Q: A tyrosine sits on a strand of the target, a Nocardia acyl-CoA thioesterase, facing a 69-residue minibinder.

Target: MHTYEIQLRRTDIDAQQHLNNVVFAQFLDKARADLLDRHESSGAPWRVVVAGQRLSYRQPLLFRTAPVTVTSIVERIGTTSFTLAHQVRDHENLYLSATSTLVAVGACGEPGHDTTAPRPLTGSEREYLMTLAAPRA

Starting binder: HSLSPEEAAEIARRIKEEFSRLVNAYLERGEEVTLIQNEPDVFEFYDANGNLVAILDLAGLTLRRYRRQ

The two are predicted to dock like this:
């Protein structure tokens, strides 16, 4: 399981002291960037695009100085894509659960290739994603 | 005339605030909210019954709200 701490900012908060709900998507983006950066590959860039995500809000998040945590696990690994399950939470509360579908993109290994075209996951990328998968029951 | 960057940013700020207030109104009533994002700057808001309530389009600078007929 990957974990990433988010410090709330007053610029993210509405007049009612709730986190702006669009900003939650930005928190997921930051957590995903950190998750990908922890990949210990041969140094090849790992570019992904978000093909879609579903965000299920459970309760409002009020402004506070203590951070919240984004947790992420890999739910599914496809040929060019993978699915992350996220939670934004603290020790006692779940504020958001989400699923995100990500597609690997780039010209990896092929000159002149469109940098936004889907490509197969590498063996190294697949092994890394498997380390973040939920344990089998 | 096109919008200045400052004008576009202010519109985006206002519609994000309105969208977030709408979402939080549902959450404060104890209703779960689902947002679907199939494009980078577009958020579709669904209520607990799966009804589309609103679409926030930050690229087009619009917030559309849906009503039952």
């Amino acid at each position: 399981m990957h974990t990433y701490e988010i410090q709330l900012r007053r610029t993210d908060i509405d007049a009612q002291q709730h986190l702006n709900n669009v900003v939650f998507a930005q928190f997921l983006d930051k957590a995903r960037a950190d998750l990908l950066d922890r990949h210990e590959s041969s140094g090849a860039p790992w570019r992904v695009v978000v093909a879609g995500q579903r965000l299920s809000y459970r309760q409002p998040l009020l402004f506070r100085t203590a951070p919240v945590t984004v947790t992420s696990i890999v739910e599914r690994i496809g040929t060019t894509s993978f699915t992350l399950a996220h939670q934004v939470r603290d020790h006692e509360n779940l504020y958001l659960s989400a699923t995100s579908t990500l597609v690997a993109v780039g010209a990896c290994g092929e000159p002149g290739h469109d940098t936004t075209a889907p490509r197969p996951l590498t063996g190294s990328e697949r092994e890394y994603l498997m380390t973040l998968a939920a344990p089998r029951a | 005339h096109s919008l200045s960057p400052e004008e576009a940013a202010e519109i985006a700020r206002r519609i994000k605030e309105e969208f977030s207030r709408l979402v939080n109104a549902y959450l404060e009533r104890g209703e779960e909210v689902t947002l679907i994002q199939n494009e980078p700057d577009v958020f579709e808001f669904y209520d607990a019954n799966g009804n589309l309530v609103a679409i926030l389009d930050l690229a087009g600078l619009t917030l559309r709200r849906y009503r039952r007929q």

How do they meet?

A: The binder's first strand pairs with target Gln53 to Tyr57, while its first helix lies against target Asn21 and Val22. All structures and outcomes here are computed, not measured.

Q: Binder Asn24 hydrogen-bonds to target Asp14, His18 and Asn21; binder Leu35 and Ile36 touch target Tyr57 and Arg54, respectively. How do Asn24 to Gln, Leu35 to His and Ile36 to Leu alter recognition?

A: Predicted recognition worsens. No reliable pose emerges, and the three effects cannot be separated.

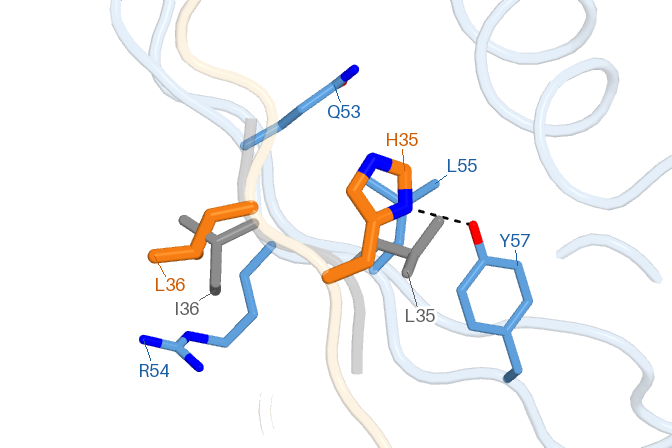
Leu35 to His and Ile36 to Leu, old side chains gray and new orange, with target Arg54 and Tyr57 in blue. Dashes in these pictures mark polar contacts in a single prediction; the discussion ignores those that don't recur across predictions.

Q: Binder Leu27 rests on target Tyr57, Gln59 and Pro60, and Thr34 on target Arg54. What follows from Leu27 to Pro with Thr34 to Val?

A: Reduced predicted binding, with no dependable pose. Proline lacks a backbone NH and may disturb the helix.

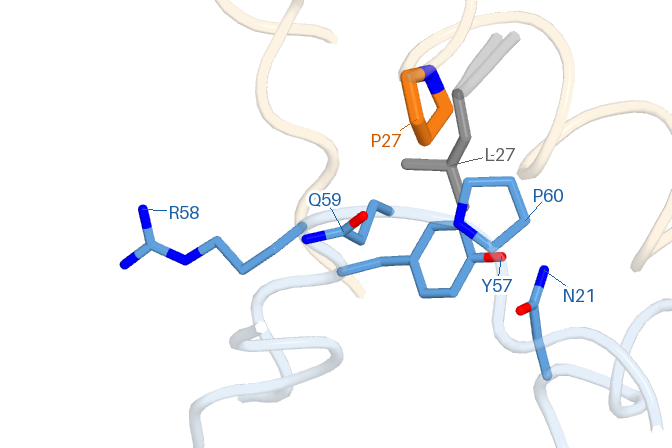
Leu27 to Pro beside target Tyr57, Gln59 and Pro60.

Q: Binder Glu28 hydrogen-bonds to target His18, Thr34 meets target Arg54, and Asn38 grazes target Ala51 and Gly52. How is binding affected by Glu28 to Gln, Thr34 to Ser and Asn38 to Trp?

A: Negatively, in the prediction. The binder's placement is too uncertain to say why.

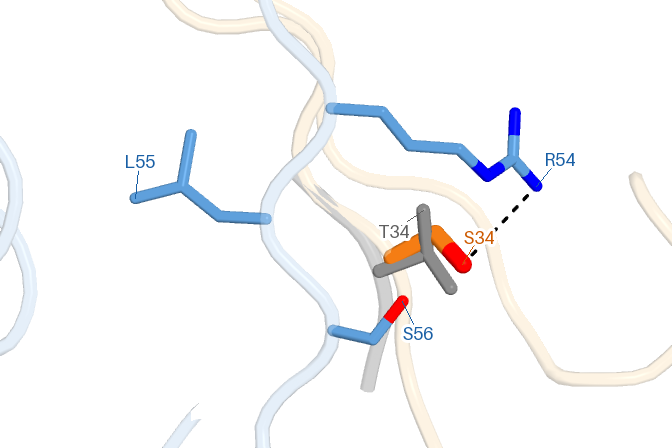
Thr34 to Ser beside target Arg54 and Ser56.

Q: Binder Arg21 only brushes target Gln16. If we swap Arg21 to Ala, do we lose affinity?

A: No, predicted affinity is about the same. Alanine makes no lasting contact, suggesting a peripheral position. The start remains the running best.

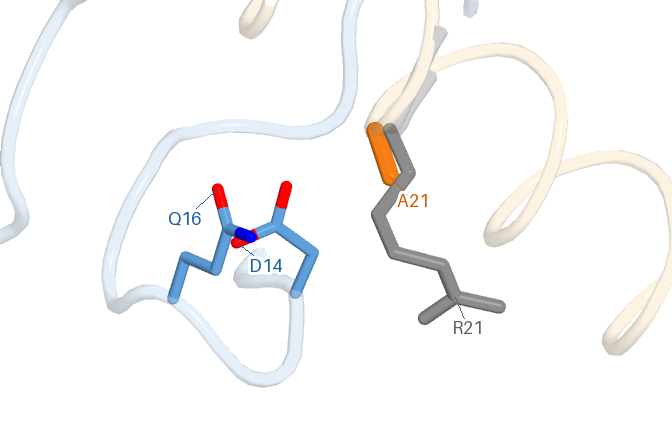
Arg21 to Ala near target Asp14 and Gln16.

Q: Binder Leu35 pairs backbones with target Leu55 and touches target Tyr57. Would Leu35 to Tyr hurt binding?

A: Yes, it's predicted to hurt. There is no trustworthy pose; perhaps the ring is too bulky here.

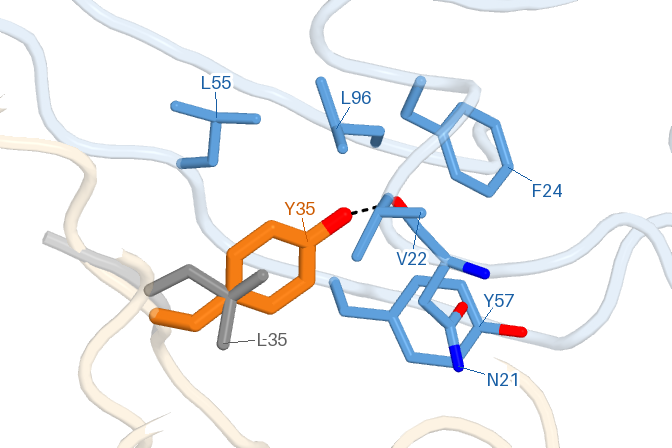
Leu35 to Tyr among target Val22, Leu55 and Tyr57.

Q: Binder Leu27 and Val33 both touch target Tyr57, the valine also bonding to its backbone. Does Leu27 to Trp with Val33 to Leu improve or worsen binding?

A: It's expected to worsen it. The pose is unresolved, but either larger side chain might crowd the tyrosine.

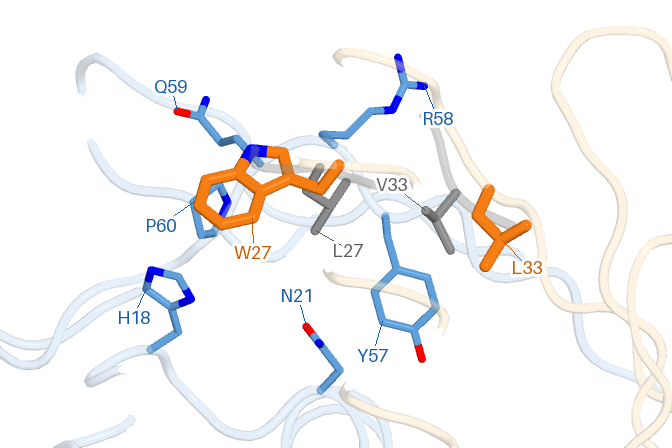
Leu27 to Trp and Val33 to Leu around target Tyr57 and Pro60.

Q: Binder Val23 touches target Asn21, and Val33 target Tyr57. How do Val23 to Ile and Val33 to Pro alter recognition?

A: Predicted recognition improves greatly, making this the running best. Ile23 now also reaches target Tyr57, while Pro33 keeps the valine's packing and backbone bond. Isoleucine's extra carbon may fill a gap, and proline may stiffen the loop while its carbonyl still accepts the bond. Neither swap is tested alone.

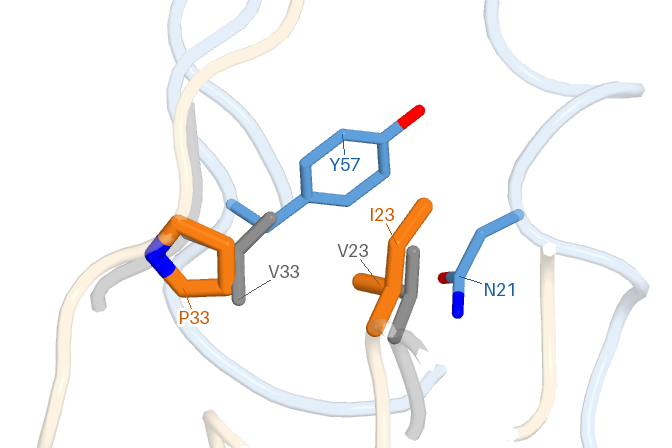
Val23 to Ile and Val33 to Pro beside target Asn21 and Tyr57.

Q: Binder Arg13 has no stable contact, Ile36 touches target Arg54, and Gln37 pairs backbones with target Gln53. What is the consequence of Arg13 to Trp, Ile36 to Thr and Gln37 to Pro?

A: Sharply reduced predicted binding, without a credible pose. Proline could interrupt the strand pairing, though the other swaps may contribute.

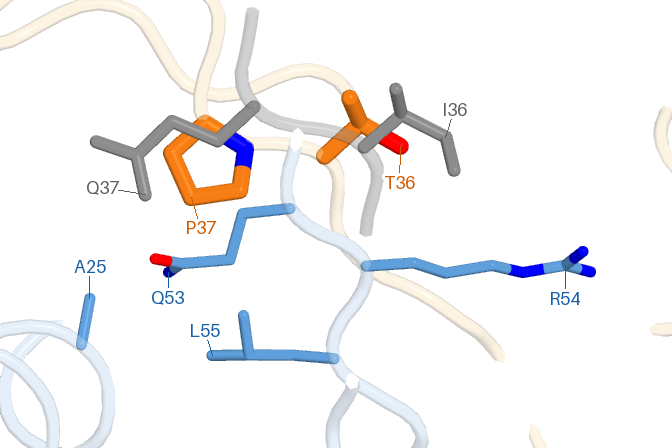
Gln37 to Pro and Ile36 to Thr beside target Gln53 and Arg54.

Q: Binder Lys16 contacts target Asn20 and Val22, and Pro33 holds target Tyr57. How is binding affected by Lys16 to Ala with Pro33 to Asp?

A: Very negatively, as modelled. Both new residues merely skim the target, and the backbone bonds at both positions disappear. Charged aspartate probably suits the aromatic ring poorly, and alanine may be too short for target Val22.

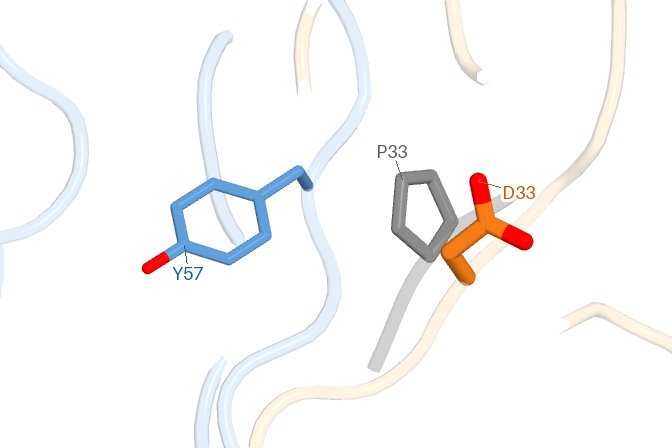
Pro33 to Asp beside target Tyr57.

Q: Binder Leu35 meets target Leu55 and Tyr57. If we swap Leu35 to Ala, do we lose affinity?

A: No, we gain predicted affinity, and this becomes the running best. Alanine keeps both contacts, while binder Thr34 gains target Ser56 and binder Gln37 gains target Leu55. A smaller side chain probably lets the strands settle closer.

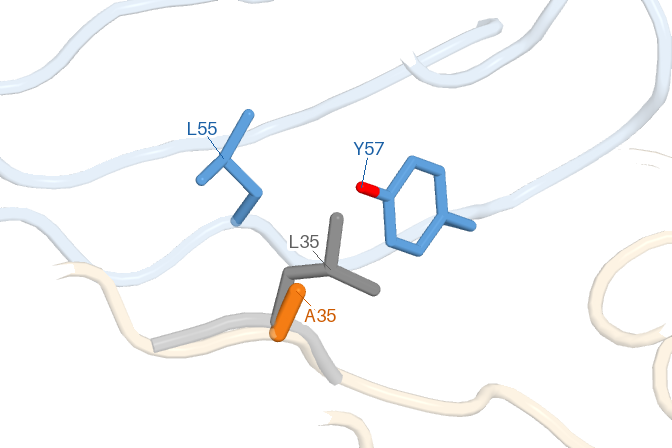
Leu35 to Ala beside target Leu55 and Tyr57.

Q: Binder Asn24 bonds to target His18 and Asn21, Ala35 touches target Tyr57, and Phe43 covers target Val22 and Ala25. Would Asn24 to His, Ala35 to Gln and Phe43 to Met hurt?

A: Yes, they're predicted to hurt badly. His24 and Gln35 find new hydrogen bonds, to target Leu19 and Tyr57 respectively, but Met43 loses steady contact. Lost hydrophobic cover or renewed bulk at 35 may outweigh those bonds.

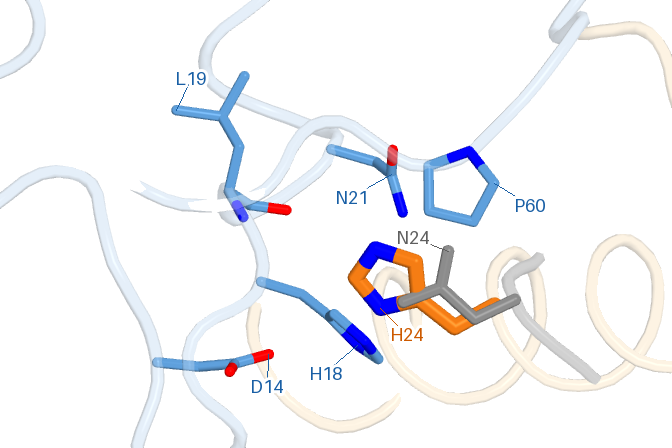
Asn24 to His among target His18, Leu19 and Asn21.

Q: Binder Phe19 rests on target Val22, and Thr34 on target Arg54 and Ser56. Does Phe19 to Met with Thr34 to Asn improve or worsen binding?

A: Neither; the prediction looks neutral, so the running best stands. Met19 still meets target Val22, plausibly because it too is hydrophobic, while Asn34 keeps only target Ser56.

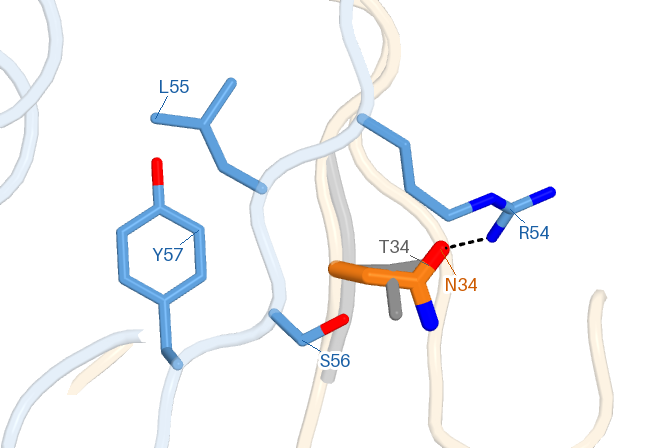
Thr34 to Asn beside target Arg54 and Ser56.

Q: Binder Asn24 bridges target His18 and Asn21, and Gln37 lies against target Gln53 and Leu55. How do Asn24 to Ser and Gln37 to Thr alter recognition?

A: Computed recognition worsens. Ser24 bonds only to target Asn21, and Thr37 keeps the strand pairing but loses the packing. Either may simply be too short.

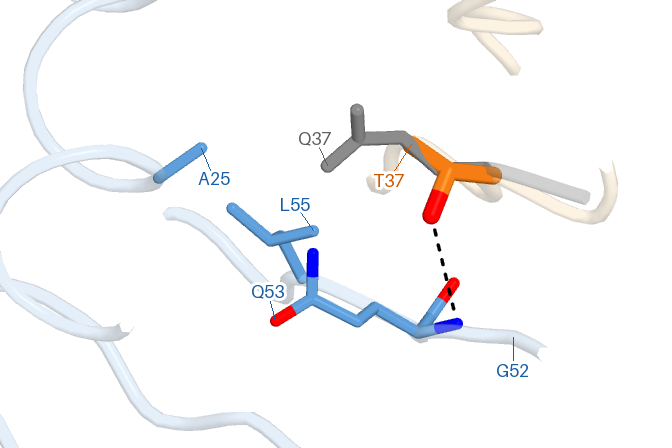
Gln37 to Thr beside target Gln53 and Leu55.

Q: Binder Ala35 pairs with target Leu55 and touches target Tyr57. What follows from Ala35 to Phe?

A: Greatly reduced predicted binding, with no convincing pose. As in the tyrosine trial, there seems to be no room for a ring.

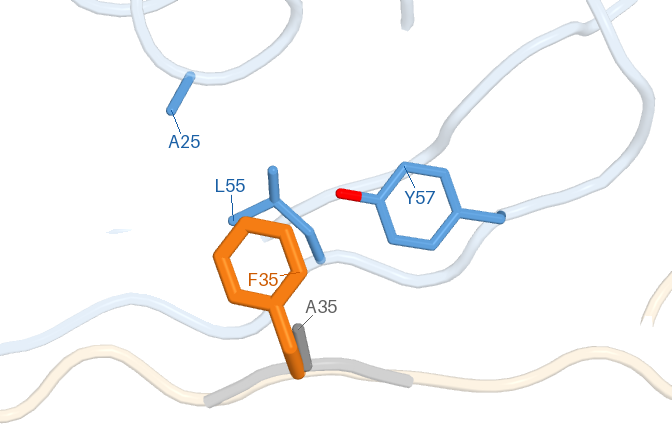
Ala35 to Phe among target Ala25, Leu55 and Tyr57.

Q: Binder Thr34 touches target Arg54 and Ser56, Asn38 grazes target Ala51 and Gly52, and Phe45 has no steady contact. How is binding affected by Thr34 to Val, Asn38 to Glu and Phe45 to Leu?

A: Positively, in the prediction, and all three join the running best. Val34 and Glu38 keep the old contacts, Leu45 brushes target Tyr57, and binder Ala35 now nestles against target Leu55. The strands may fit more snugly, but the contacts single out no swap.

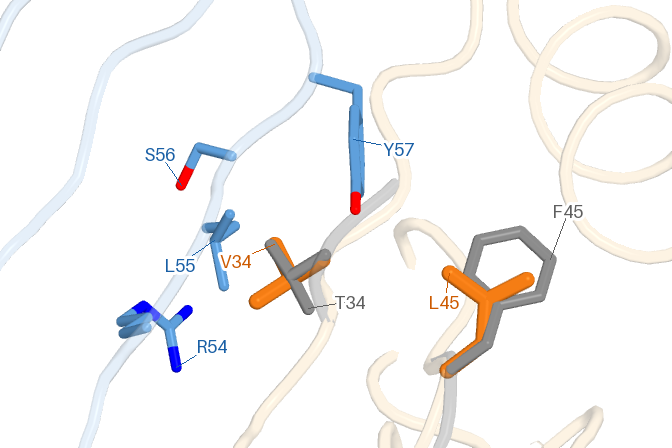
Thr34 to Val and Phe45 to Leu near target Arg54, Ser56 and Tyr57.

Q: Binder Lys16 contacts target Asn20 and Val22, and Glu32 forms a salt bridge with target Arg58. With Lys16 to Arg and Glu32 to Pro, do we lose affinity?

A: No, predicted affinity is roughly kept, and the running best stays. Arg16 preserves the lysine's contacts, while Pro32 gives up the bridge and just grazes target Tyr57. That bridge may therefore matter little.

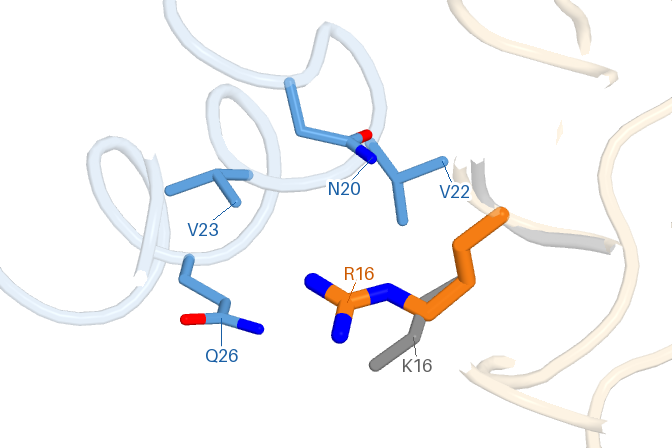
Lys16 to Arg beside target Asn20 and Val22.

Q: Which design is best overall?

A: The one carrying Ile23, Pro33, Val34, Ala35, Glu38 and Leu45, predicted to bind far better than the start, with a confidently modelled interface.

Its sequence: HSLSPEEAAEIARRIKEEFSRLINAYLERGEEPVAIQEEPDVFELYDANGNLVAILDLAGLTLRRYRRQ

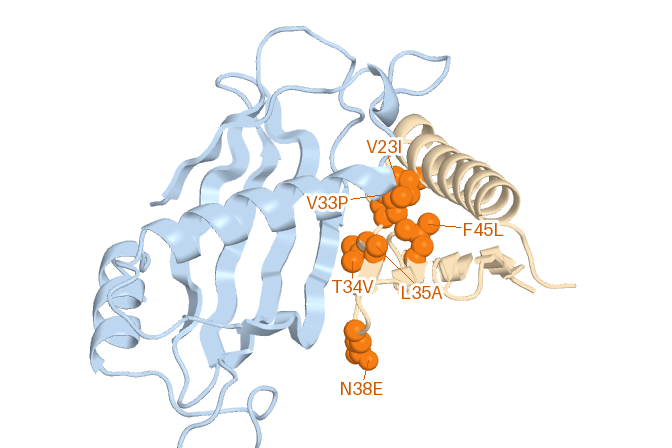
The final complex, target pale blue and binder pale orange, with changed side chains as orange spheres.

Q: What does this target want from a binder?

A: The predictions favor backbone pairing from binder positions 33, 35 and 37 to target Tyr57, Leu55 and Gln53, with a small alanine at 35 and a long glutamine at 37. They favor nonpolar Ile23, Leu27 and Pro33 around target Tyr57, polar Ser20 and Asn24 bonding to target Asn21, and Phe43 over target Val22 and Ala25. Long side chains at binder 16 and 19 also cover that valine, with some latitude in identity.

They disfavor aromatic rings at binder 35 most clearly. On the weaker evidence of combined swaps, they also disfavor proline at 27 or 37, aspartate at 33, methionine at 43, and shorter side chains at 16, 24 or 37.